The target is the molybdopterin synthase catalytic subunit, and the binder is a minibinder.

Target sequence: MSDPRIGGIATFTGFVRGDPGVIAVEFDCSDAFIEDKLNEIAENLKKREGIVDVKIEHNRGRLNVGEQIAHFVVAGAHREEILSTLADAINRVKEQVHVSMREIRA

Starting design, the first working design: SAKLVINLGDFNFSVEGSLEKIIESLENALETNPNMSEDIRRFLTALIEFLKVIQDDDDISWYLLSVEEYDDGQELEMTFDDDDNQ

Predicted structure:
Amino acid sequence: MSDPRIGGIATFTGFVRGDPGVIAVEFDCSDAFIEDKLNEIAENLKKREGIVDVKIEHNRGRLNVGEQIAHFVVAGAHREEILSTLADAINRVKEQVHVSMREIRA
Amino acid sequence: SAKLVINLGDFNFSVEGSLEKIIESLENALETNPNMSEDIRRFLTALIEFLKVIQDDDDISWYLLSVEEYDDGQELEMTFDDDDNQ
């Protein structure tokens, strides 16, 4: 991202954590469902004042401990709105995508 | 545990531990540094609110955060890891 309006970029990556007894998580949803939700969230958030771009990737299916769940990129003018927007993106993904998530235990 | 490192000009902050300890350390920094610039104060306040969002996460996940600002070349990095992997 090399847009002159960008004063900063934040990236945030989430992974499956190895809590006691947990061996995996599963996101039982379609590619189309995830793509629609991620695009809706990203397009909405990038309209915020000071935000240049929002990109979100999220894996689906069964993810073992240590595997990547999701990846976020927020680019904007100043670190305050970048960080606020990133927090909202994470919350919206949890609310709208993680409804299909379940833990798998040994 | 997680590690937080902040280098913003003359403001340098580093803490390692649970997410709860890191939030407490940031709150303490706000309370005990009366000469802190308002820009840094606003940033730490926003960071504390962000960390509280991920603290409320009841999903089993750990996080890597990187923030880069182009106008001063400063970088914020945080890794939250509950695993003993090195």

All structures and binding effects described here were computed, and none has been measured.

## Variant 1: positions 63 and 67

This variant put phenylalanine in place of Tyr63 and proline in place of Val67, both on the binder's third strand. It was inferior by the score, so the working design stayed as it was. Before the change, Tyr63 packed against the target's Phe12 and Val67 against its Ala10. Afterwards the model could not place the complex with confidence, so the new contacts cannot be read. Proline has no backbone NH to offer a neighboring strand, which may have contributed, but the two changes were not separated.

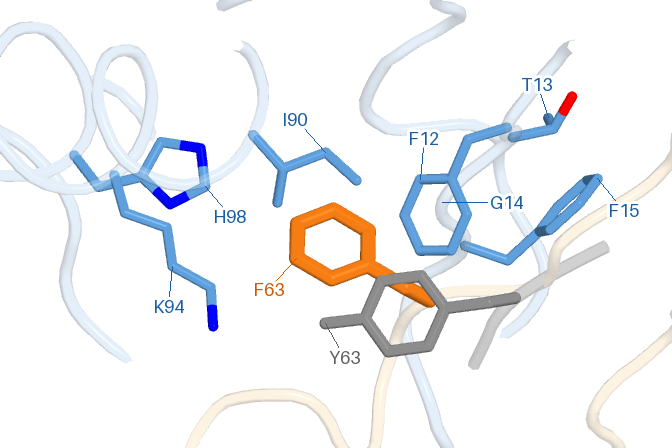
Close-up of phenylalanine (orange) in place of Tyr63 (gray), with target residues including Phe12, Thr13 and Phe15 in blue. Only one of the repeated predictions is pictured each time, with dashes for its possible hydrogen bonds; the text counts only contacts that most of the models share.

## Variant 2: positions 50 and 62

Here isoleucine stood in place of both Phe50, on the second helix, and Trp62, at the start of the third strand. Predicted affinity fell, and neither change was kept. Phe50 had been buried among Phe12, Leu83, Leu86, Ala87 and Ile90 of the target, while Trp62 paired backbone to backbone with Phe15 and packed on it. No reliable pose came back for the variant. The loss of two large aromatic side chains at once is a plausible reason, though the result cannot be assigned to either one.

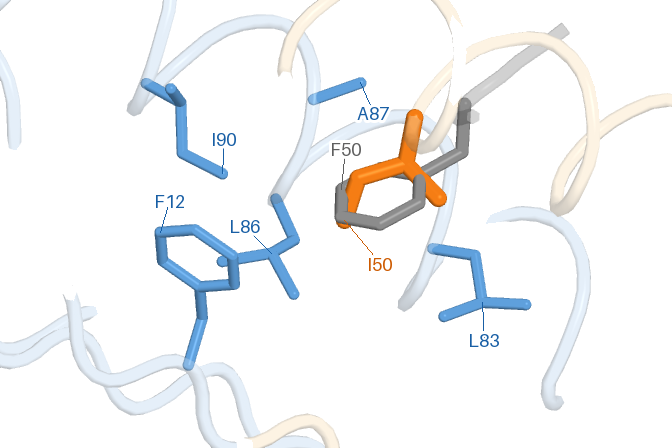
Close-up of isoleucine in place of Phe50, with the target's Phe12, Leu83, Leu86, Ala87 and Ile90.

## Variant 3: positions 61 and 71

Proline in place of Ser61, on the third strand, was combined with glutamine in place of Asp71, in the loop after it. The pair was predicted to be deleterious and was dropped. Neither original residue did much at the interface: Ser61 lightly brushed Phe15, Val16 and Arg17, and Asp71 grazed Gly7. The model was again unsure of the pose, leaving no contacts to compare. Proline's rigid ring may have disturbed the strand, but glutamine's share is unknown.

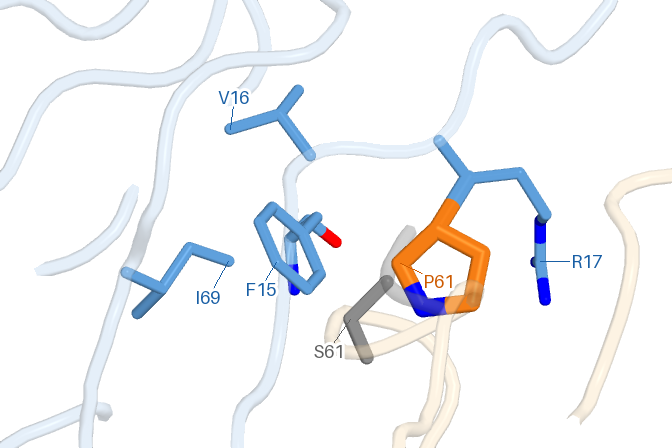
Close-up of proline in place of Ser61, with the target's Phe15, Val16, Arg17 and Ile69.

## Variant 4: positions 50 and 64

This variant carried leucine in place of Phe50 and arginine in place of Leu64, the latter on the third strand. It was superior by the score, and both changes entered the working design. Leu50 kept its packing on Leu86 and Ala87 but gave up the wider contact Phe50 had made with Phe12, Leu83 and Ile90. Leu64 had only skimmed Thr11, Phe12 and Thr13; Arg64 showed backbone-to-backbone pairing with Thr13. The contacts do not clearly explain the gain, nor do they show which change produced it.

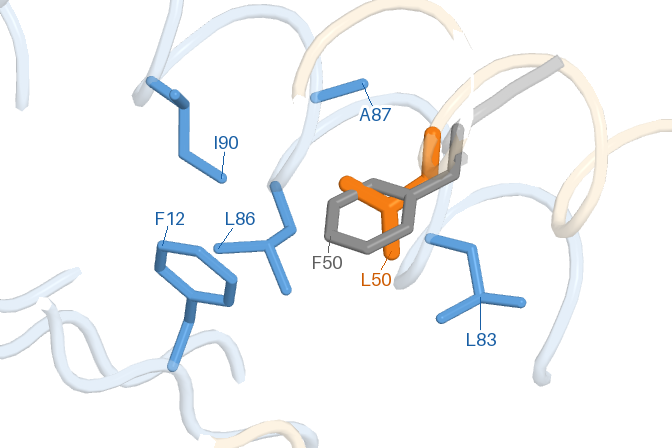
Close-up of leucine in place of Phe50, with the target's Phe12, Leu83, Leu86, Ala87 and Ile90.

## Variant 5: positions 58 and 68

Threonine replaced Asp58, at the end of the second helix, and arginine replaced Glu68, on the third strand. Together they were predicted to be neutral, and the working design was left unchanged. Asp58 had lain loosely near Arg17 and Lys94, whereas Thr58 made a hydrogen bond to Arg17 through its own backbone. Position 68 kept its backbone pairing with Ile9 despite the reversal of charge, which is reasonable for a contact that does not use the side chain. Elsewhere, the binder's Leu8 lost its packing on Arg79.

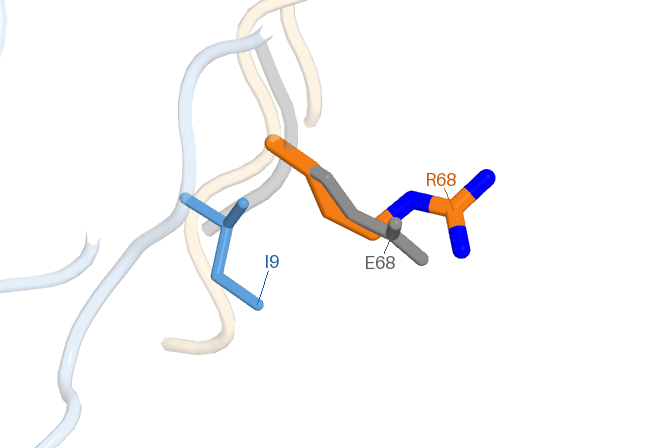
Close-up of arginine in place of Glu68, with the target's Ile9.

## Variant 6: positions 70 and 71

Two neighbors in the loop after the third strand changed: phenylalanine in place of Tyr70 and asparagine in place of Asp71. The pair was expected to enhance affinity, and both were carried forward. Tyr70 had paired with Gly7 through the backbone and packed on Ile9; Phe70 kept the pairing but not the packing. Asp71 had also paired with Gly7, while Asn71 made only light contact with Gly7, Ala77 and His78. Leu47 lost its packing on Leu83 as well. The improvement came despite these losses. It may reflect the removal of a hydroxyl and a negative charge that had no clear partner, but that is only an inference.

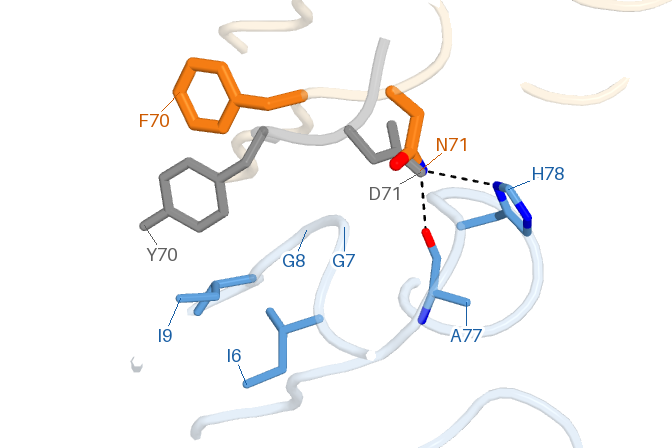
Close-up of phenylalanine in place of Tyr70 and asparagine in place of Asp71, with target residues including Ile6, Gly7, Ile9 and His78.

## Variant 7: position 64

A single change placed valine where the working design had Arg64. Predicted affinity fell sharply, and arginine stayed. The backbone pairing with Thr13 was present before and after, so it cannot account for the drop. Other contacts shifted: Leu47 packed on Leu83 and Ser61 on Arg17, while Asp57 lost Lys94, and Asp59 and Ile60 lost their backbone hydrogen bonds with Arg17. Valine is short and uncharged where arginine is long and positive, a difference that may matter here even though Arg64 showed no side-chain contact with the target.

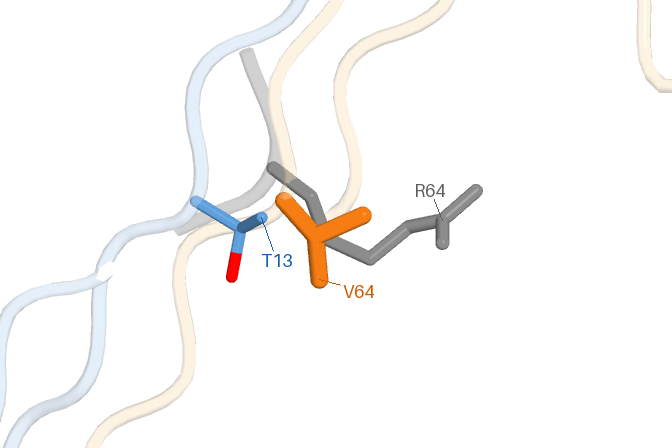
Close-up of valine in place of Arg64, with the target's Thr13.

## Variant 8: positions 43 and 64

Histidine in place of Phe43, on the second helix, was paired with tyrosine in place of Arg64. The combination was far inferior by the score and was rejected. Phe43 had packed on Arg79 and Leu83; His43 kept Arg79, adding a hydrogen bond to it, but lost Leu83. Tyr64 retained the backbone pairing with Thr13. Farther along, Asp57 no longer packed on Lys94, nor Ile60 on Met101. Histidine is more polar than phenylalanine and may suit Leu83 less well, but the effects of the two changes cannot be divided.

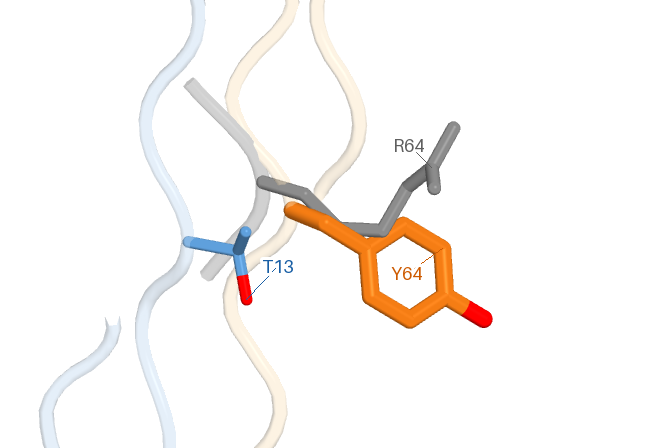
Close-up of tyrosine in place of Arg64, with the target's Thr13.

## Variant 9: position 57

Phenylalanine in place of Asp57, near the end of the second helix, was tried alone. It was predicted to be beneficial and joined the working design. Both residues packed on Lys94, and Asp57 had formed no salt bridge there despite its opposite charge. With Phe57 in place, Val53 also packed on Ala87, and Ser61 made a backbone hydrogen bond to Arg17. The larger, aromatic side chain probably covers the carbon chain of the lysine better than a short acid does.

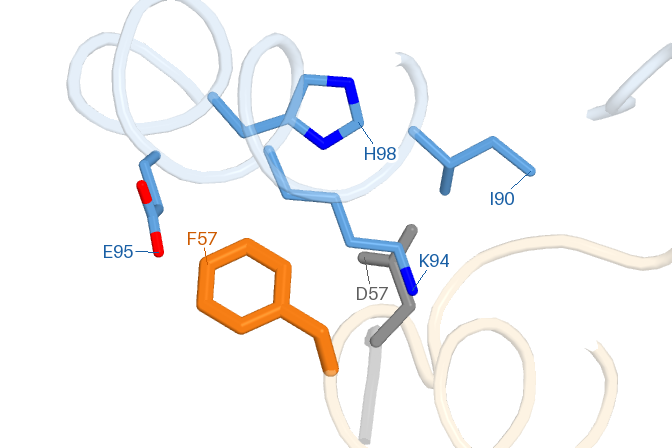
Close-up of phenylalanine in place of Asp57, with the target's Ile90, Lys94, Glu95 and His98.

## Variant 10: positions 57 and 66

This time glutamate took the place of Phe57, and leucine that of Ser66 on the third strand. Together they were expected to reduce affinity, and the working design kept both of its residues. Phe57's packing on Lys94 gave way to glancing contact with Ile90, Lys94 and His98, with no salt bridge to the lysine. Leu66 preserved the backbone pairing with Thr11, but nearby Val67 lost its packing on Leu83. The loss of the aromatic surface at position 57 is a likely contributor, though leucine at 66 may also have done harm.

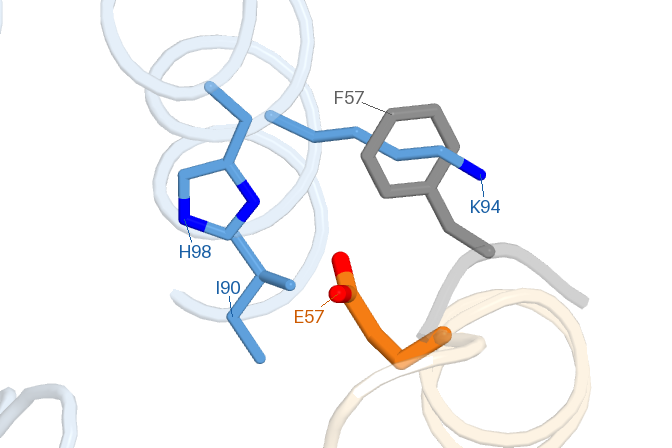
Close-up of glutamate in place of Phe57, the old binder laid onto the new pose, with the target's Ile90, Lys94 and His98.

## Variant 11: positions 62 and 64

Threonine stood in place of Trp62 and leucine in place of Arg64. By the score this was much inferior, and neither was retained. Trp62 had packed on Phe15 and Arg17, and its side chain had hydrogen-bonded to the backbone of Val16. Thr62 kept the backbone pairing with Phe15 and the packing on Arg17 but lost the rest. Leu64 still paired with Thr13 and now packed on Phe15, while Leu47 gained Leu83. Threonine is too small to replace tryptophan's broad aromatic surface, which may explain part of the drop; the share due to losing Arg64 is not resolved.

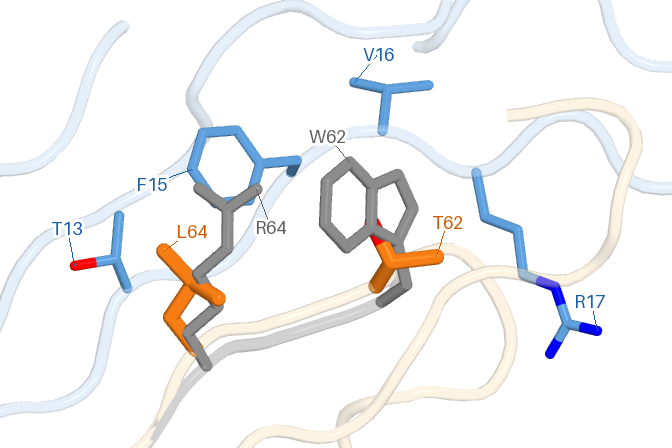
Close-up of threonine in place of Trp62 and leucine in place of Arg64, with the target's Thr13, Phe15, Val16 and Arg17.

## Variant 12: positions 56 and 74

Serine replaced Asp56, on the second helix, and leucine replaced Gln74, on the fourth strand. Predicted affinity rose, and both changes were carried forward. Asp56 had made no steady contact with the target, whereas Ser56 hydrogen-bonded to Lys94. At position 74, a hydrogen bond to Arg79 was exchanged for packing on the same residue. There were costs: Trp62 lost its packing on Phe15, and Asn71 lost its hydrogen bonds to His78 and the backbone of Ala77. Serine's new polar contact with the lysine may have helped, but leucine's contribution cannot be separated from it.

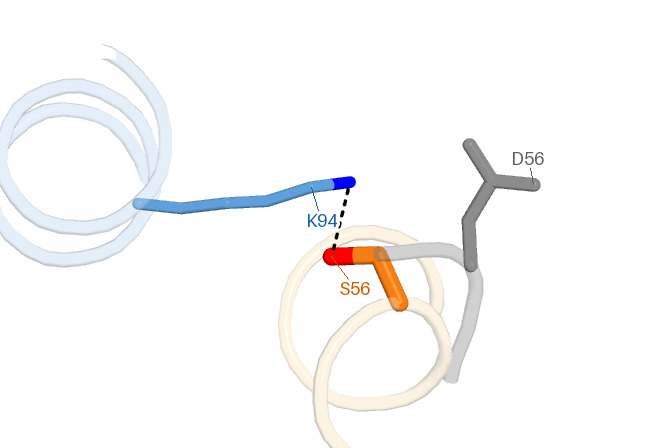
Close-up of serine in place of Asp56, with the target's Lys94.

## Variant 13: positions 53 and 67

Alanine in place of Val53, on the second helix, came with phenylalanine in place of Val67, on the third strand. The pair was predicted to be deleterious, so both valines remained. Ala53 held on to Ala87 and Ile90 but lost Asn91. Phe67 reached well beyond Val67's partners, Ala10 and Leu83, to touch Gly8, Ile9, Arg79 and Ile82 too. Meanwhile Leu8 and Leu74 lost their packing on Arg79, and Ala46 moved from Leu83 to Glu80. The bulk of Phe67 may have disturbed its surroundings, but this variant alone cannot separate it from the trimmed Val53.

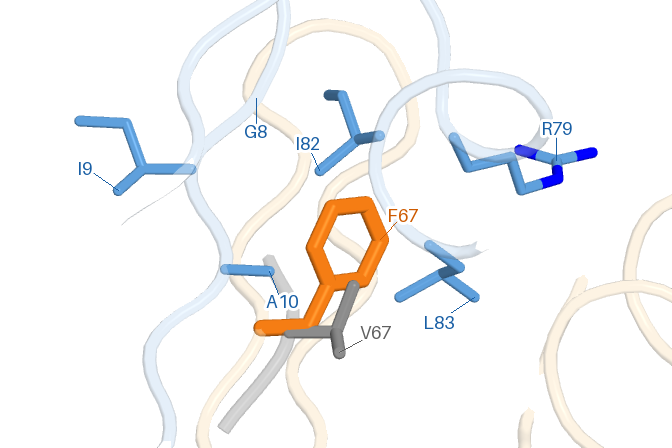
Close-up of phenylalanine in place of Val67, with target residues including Ile9, Ala10, Arg79 and Leu83.

## Variant 14: positions 60 and 67

Glycine in place of Ile60, in the loop leading into the third strand, was joined by phenylalanine in place of Val67. A large fall in predicted affinity followed, and the working design did not change. Gly60 kept the backbone pairing with Arg17 but lost Ile60's packing on Met101, although Asp59 packed there instead. Phe67 again spread over Ile9, Ala10, Arg79, Ile82 and Leu83. Leu8 lost Arg79, Asp59 its backbone hydrogen bond to Arg17, and Glu69 its side-chain hydrogen bond to the backbone of Arg79. Glycine has no side chain with which to replace isoleucine's greasy contact, one possible reason for the result.

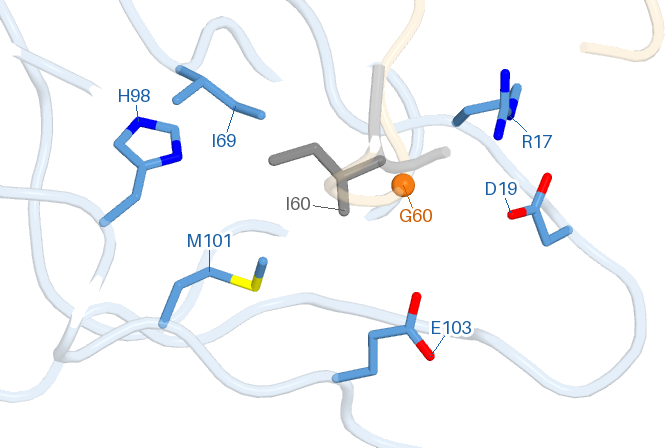
Close-up of glycine in place of Ile60, with target residues including Arg17, Ile69, His98 and Met101.

## Variant 15: position 60

Glycine in place of Ile60 was then tested by itself. It was predicted to be strongly deleterious, and isoleucine was kept. Ile60 had paired with Arg17 through the backbone and packed on Met101; Gly60 did neither, only grazing Arg17. Trp62 regained its packing on Phe15, which did not make up the difference. Losing a hydrophobic side chain, along with glycine's added flexibility, is a reasonable explanation.

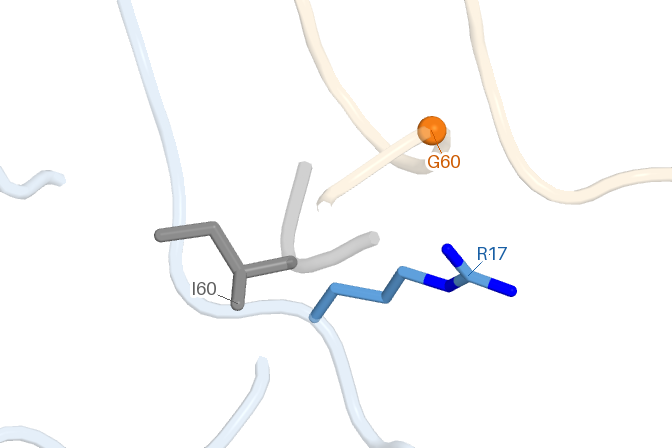
Close-up of glycine in place of Ile60, the old binder laid onto the new pose, with the target's Arg17.

## Variant 16: position 67

Phenylalanine in place of Val67 was also modelled as a lone change. It was far inferior by the score, and valine stayed. Phe67 once more touched more of the target than Val67 had, adding Gly8, Ile9, Arg79 and Ile82 to Ala10 and Leu83, and Trp62 packed on Phe15. In exchange, Val53 lost Ala87 and Leu74 lost Arg79. The larger side chain probably crowds this spot and upsets its neighbors, so broader contact did not mean stronger predicted binding.

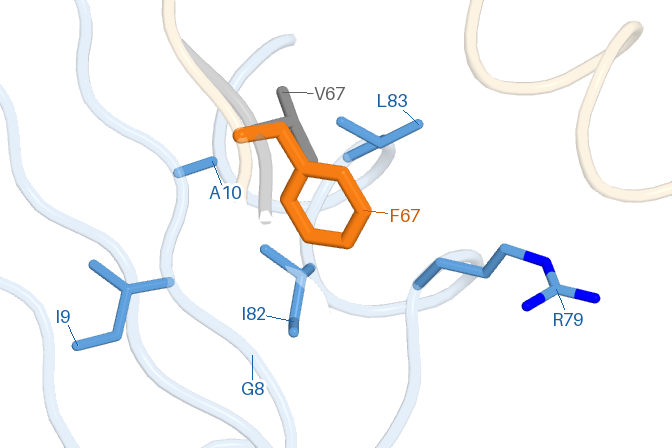
Close-up of phenylalanine in place of Val67, with target residues including Gly8, Ala10, Arg79 and Leu83.

## The final design

The best design overall was the working design that emerged from variant 12. It differs from the start by Leu50, Ser56, Phe57, Arg64, Phe70, Asn71 and Leu74, and its predicted affinity is far higher.

Final design: SAKLVINLGDFNFSVEGSLEKIIESLENALETNPNMSEDIRRFLTALIELLKVIQSFDDISWYRLSVEEFNDGLELEMTFDDDDNQ

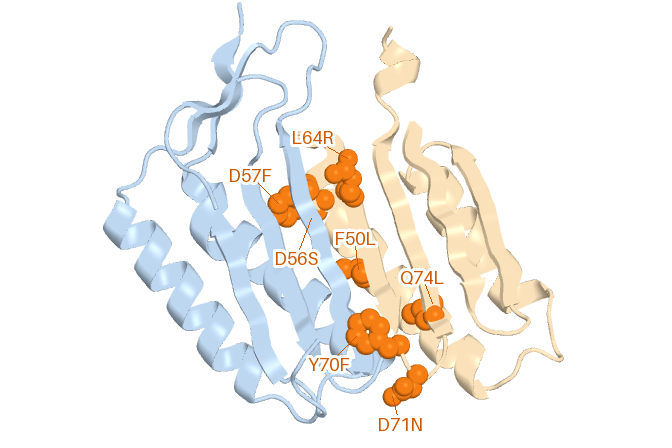
The whole final complex, with the target in pale blue, the binder in pale orange and the side chains that differ from the start shown as orange spheres.

## What this target wants from a binder

The predictions favor a binder strand that pairs with the target's edge from Ile9 to Phe15, backed by a helix with a greasy face. On the strand, positions 62, 64, 66 and 68 pair through the backbone. That pairing is not enough by itself: at position 64 it survived every replacement of arginine, yet each of those variants scored far worse. Valine alone shows the preference for arginine most clearly. Trp62 appears to need its aromatic bulk, although both of its replacements came with other changes.

Position 67 wants a modest hydrophobic side chain, and phenylalanine there should be avoided even though it touches more of the target. Position 60 wants isoleucine rather than glycine, to pack on Met101 and keep the strand entrance in register with Arg17.

On the helix, Ala46, Leu50, Val53 and Ile54 offer small or medium hydrophobic side chains to Phe12, Leu83, Ala87 and their neighbors. Leucine at 50 was favored only in company with Arg64, so its own value is uncertain. Position 57 favors an aromatic residue over Lys94; aspartate was inferior there, and glutamate was too, though in a paired variant. Serine at 56 and leucine at 74 look useful together, as do phenylalanine at 70 and asparagine at 71, but none has been tested alone.

Charge appears to work where it finds a partner: Asp39 and Glu69 with Arg79, Arg42 with Glu80, and Asp58 with Arg17. Acids set near Lys94 without forming a salt bridge gained little. Proline on the pairing strand is best avoided, with the caution that both examples were paired with another change.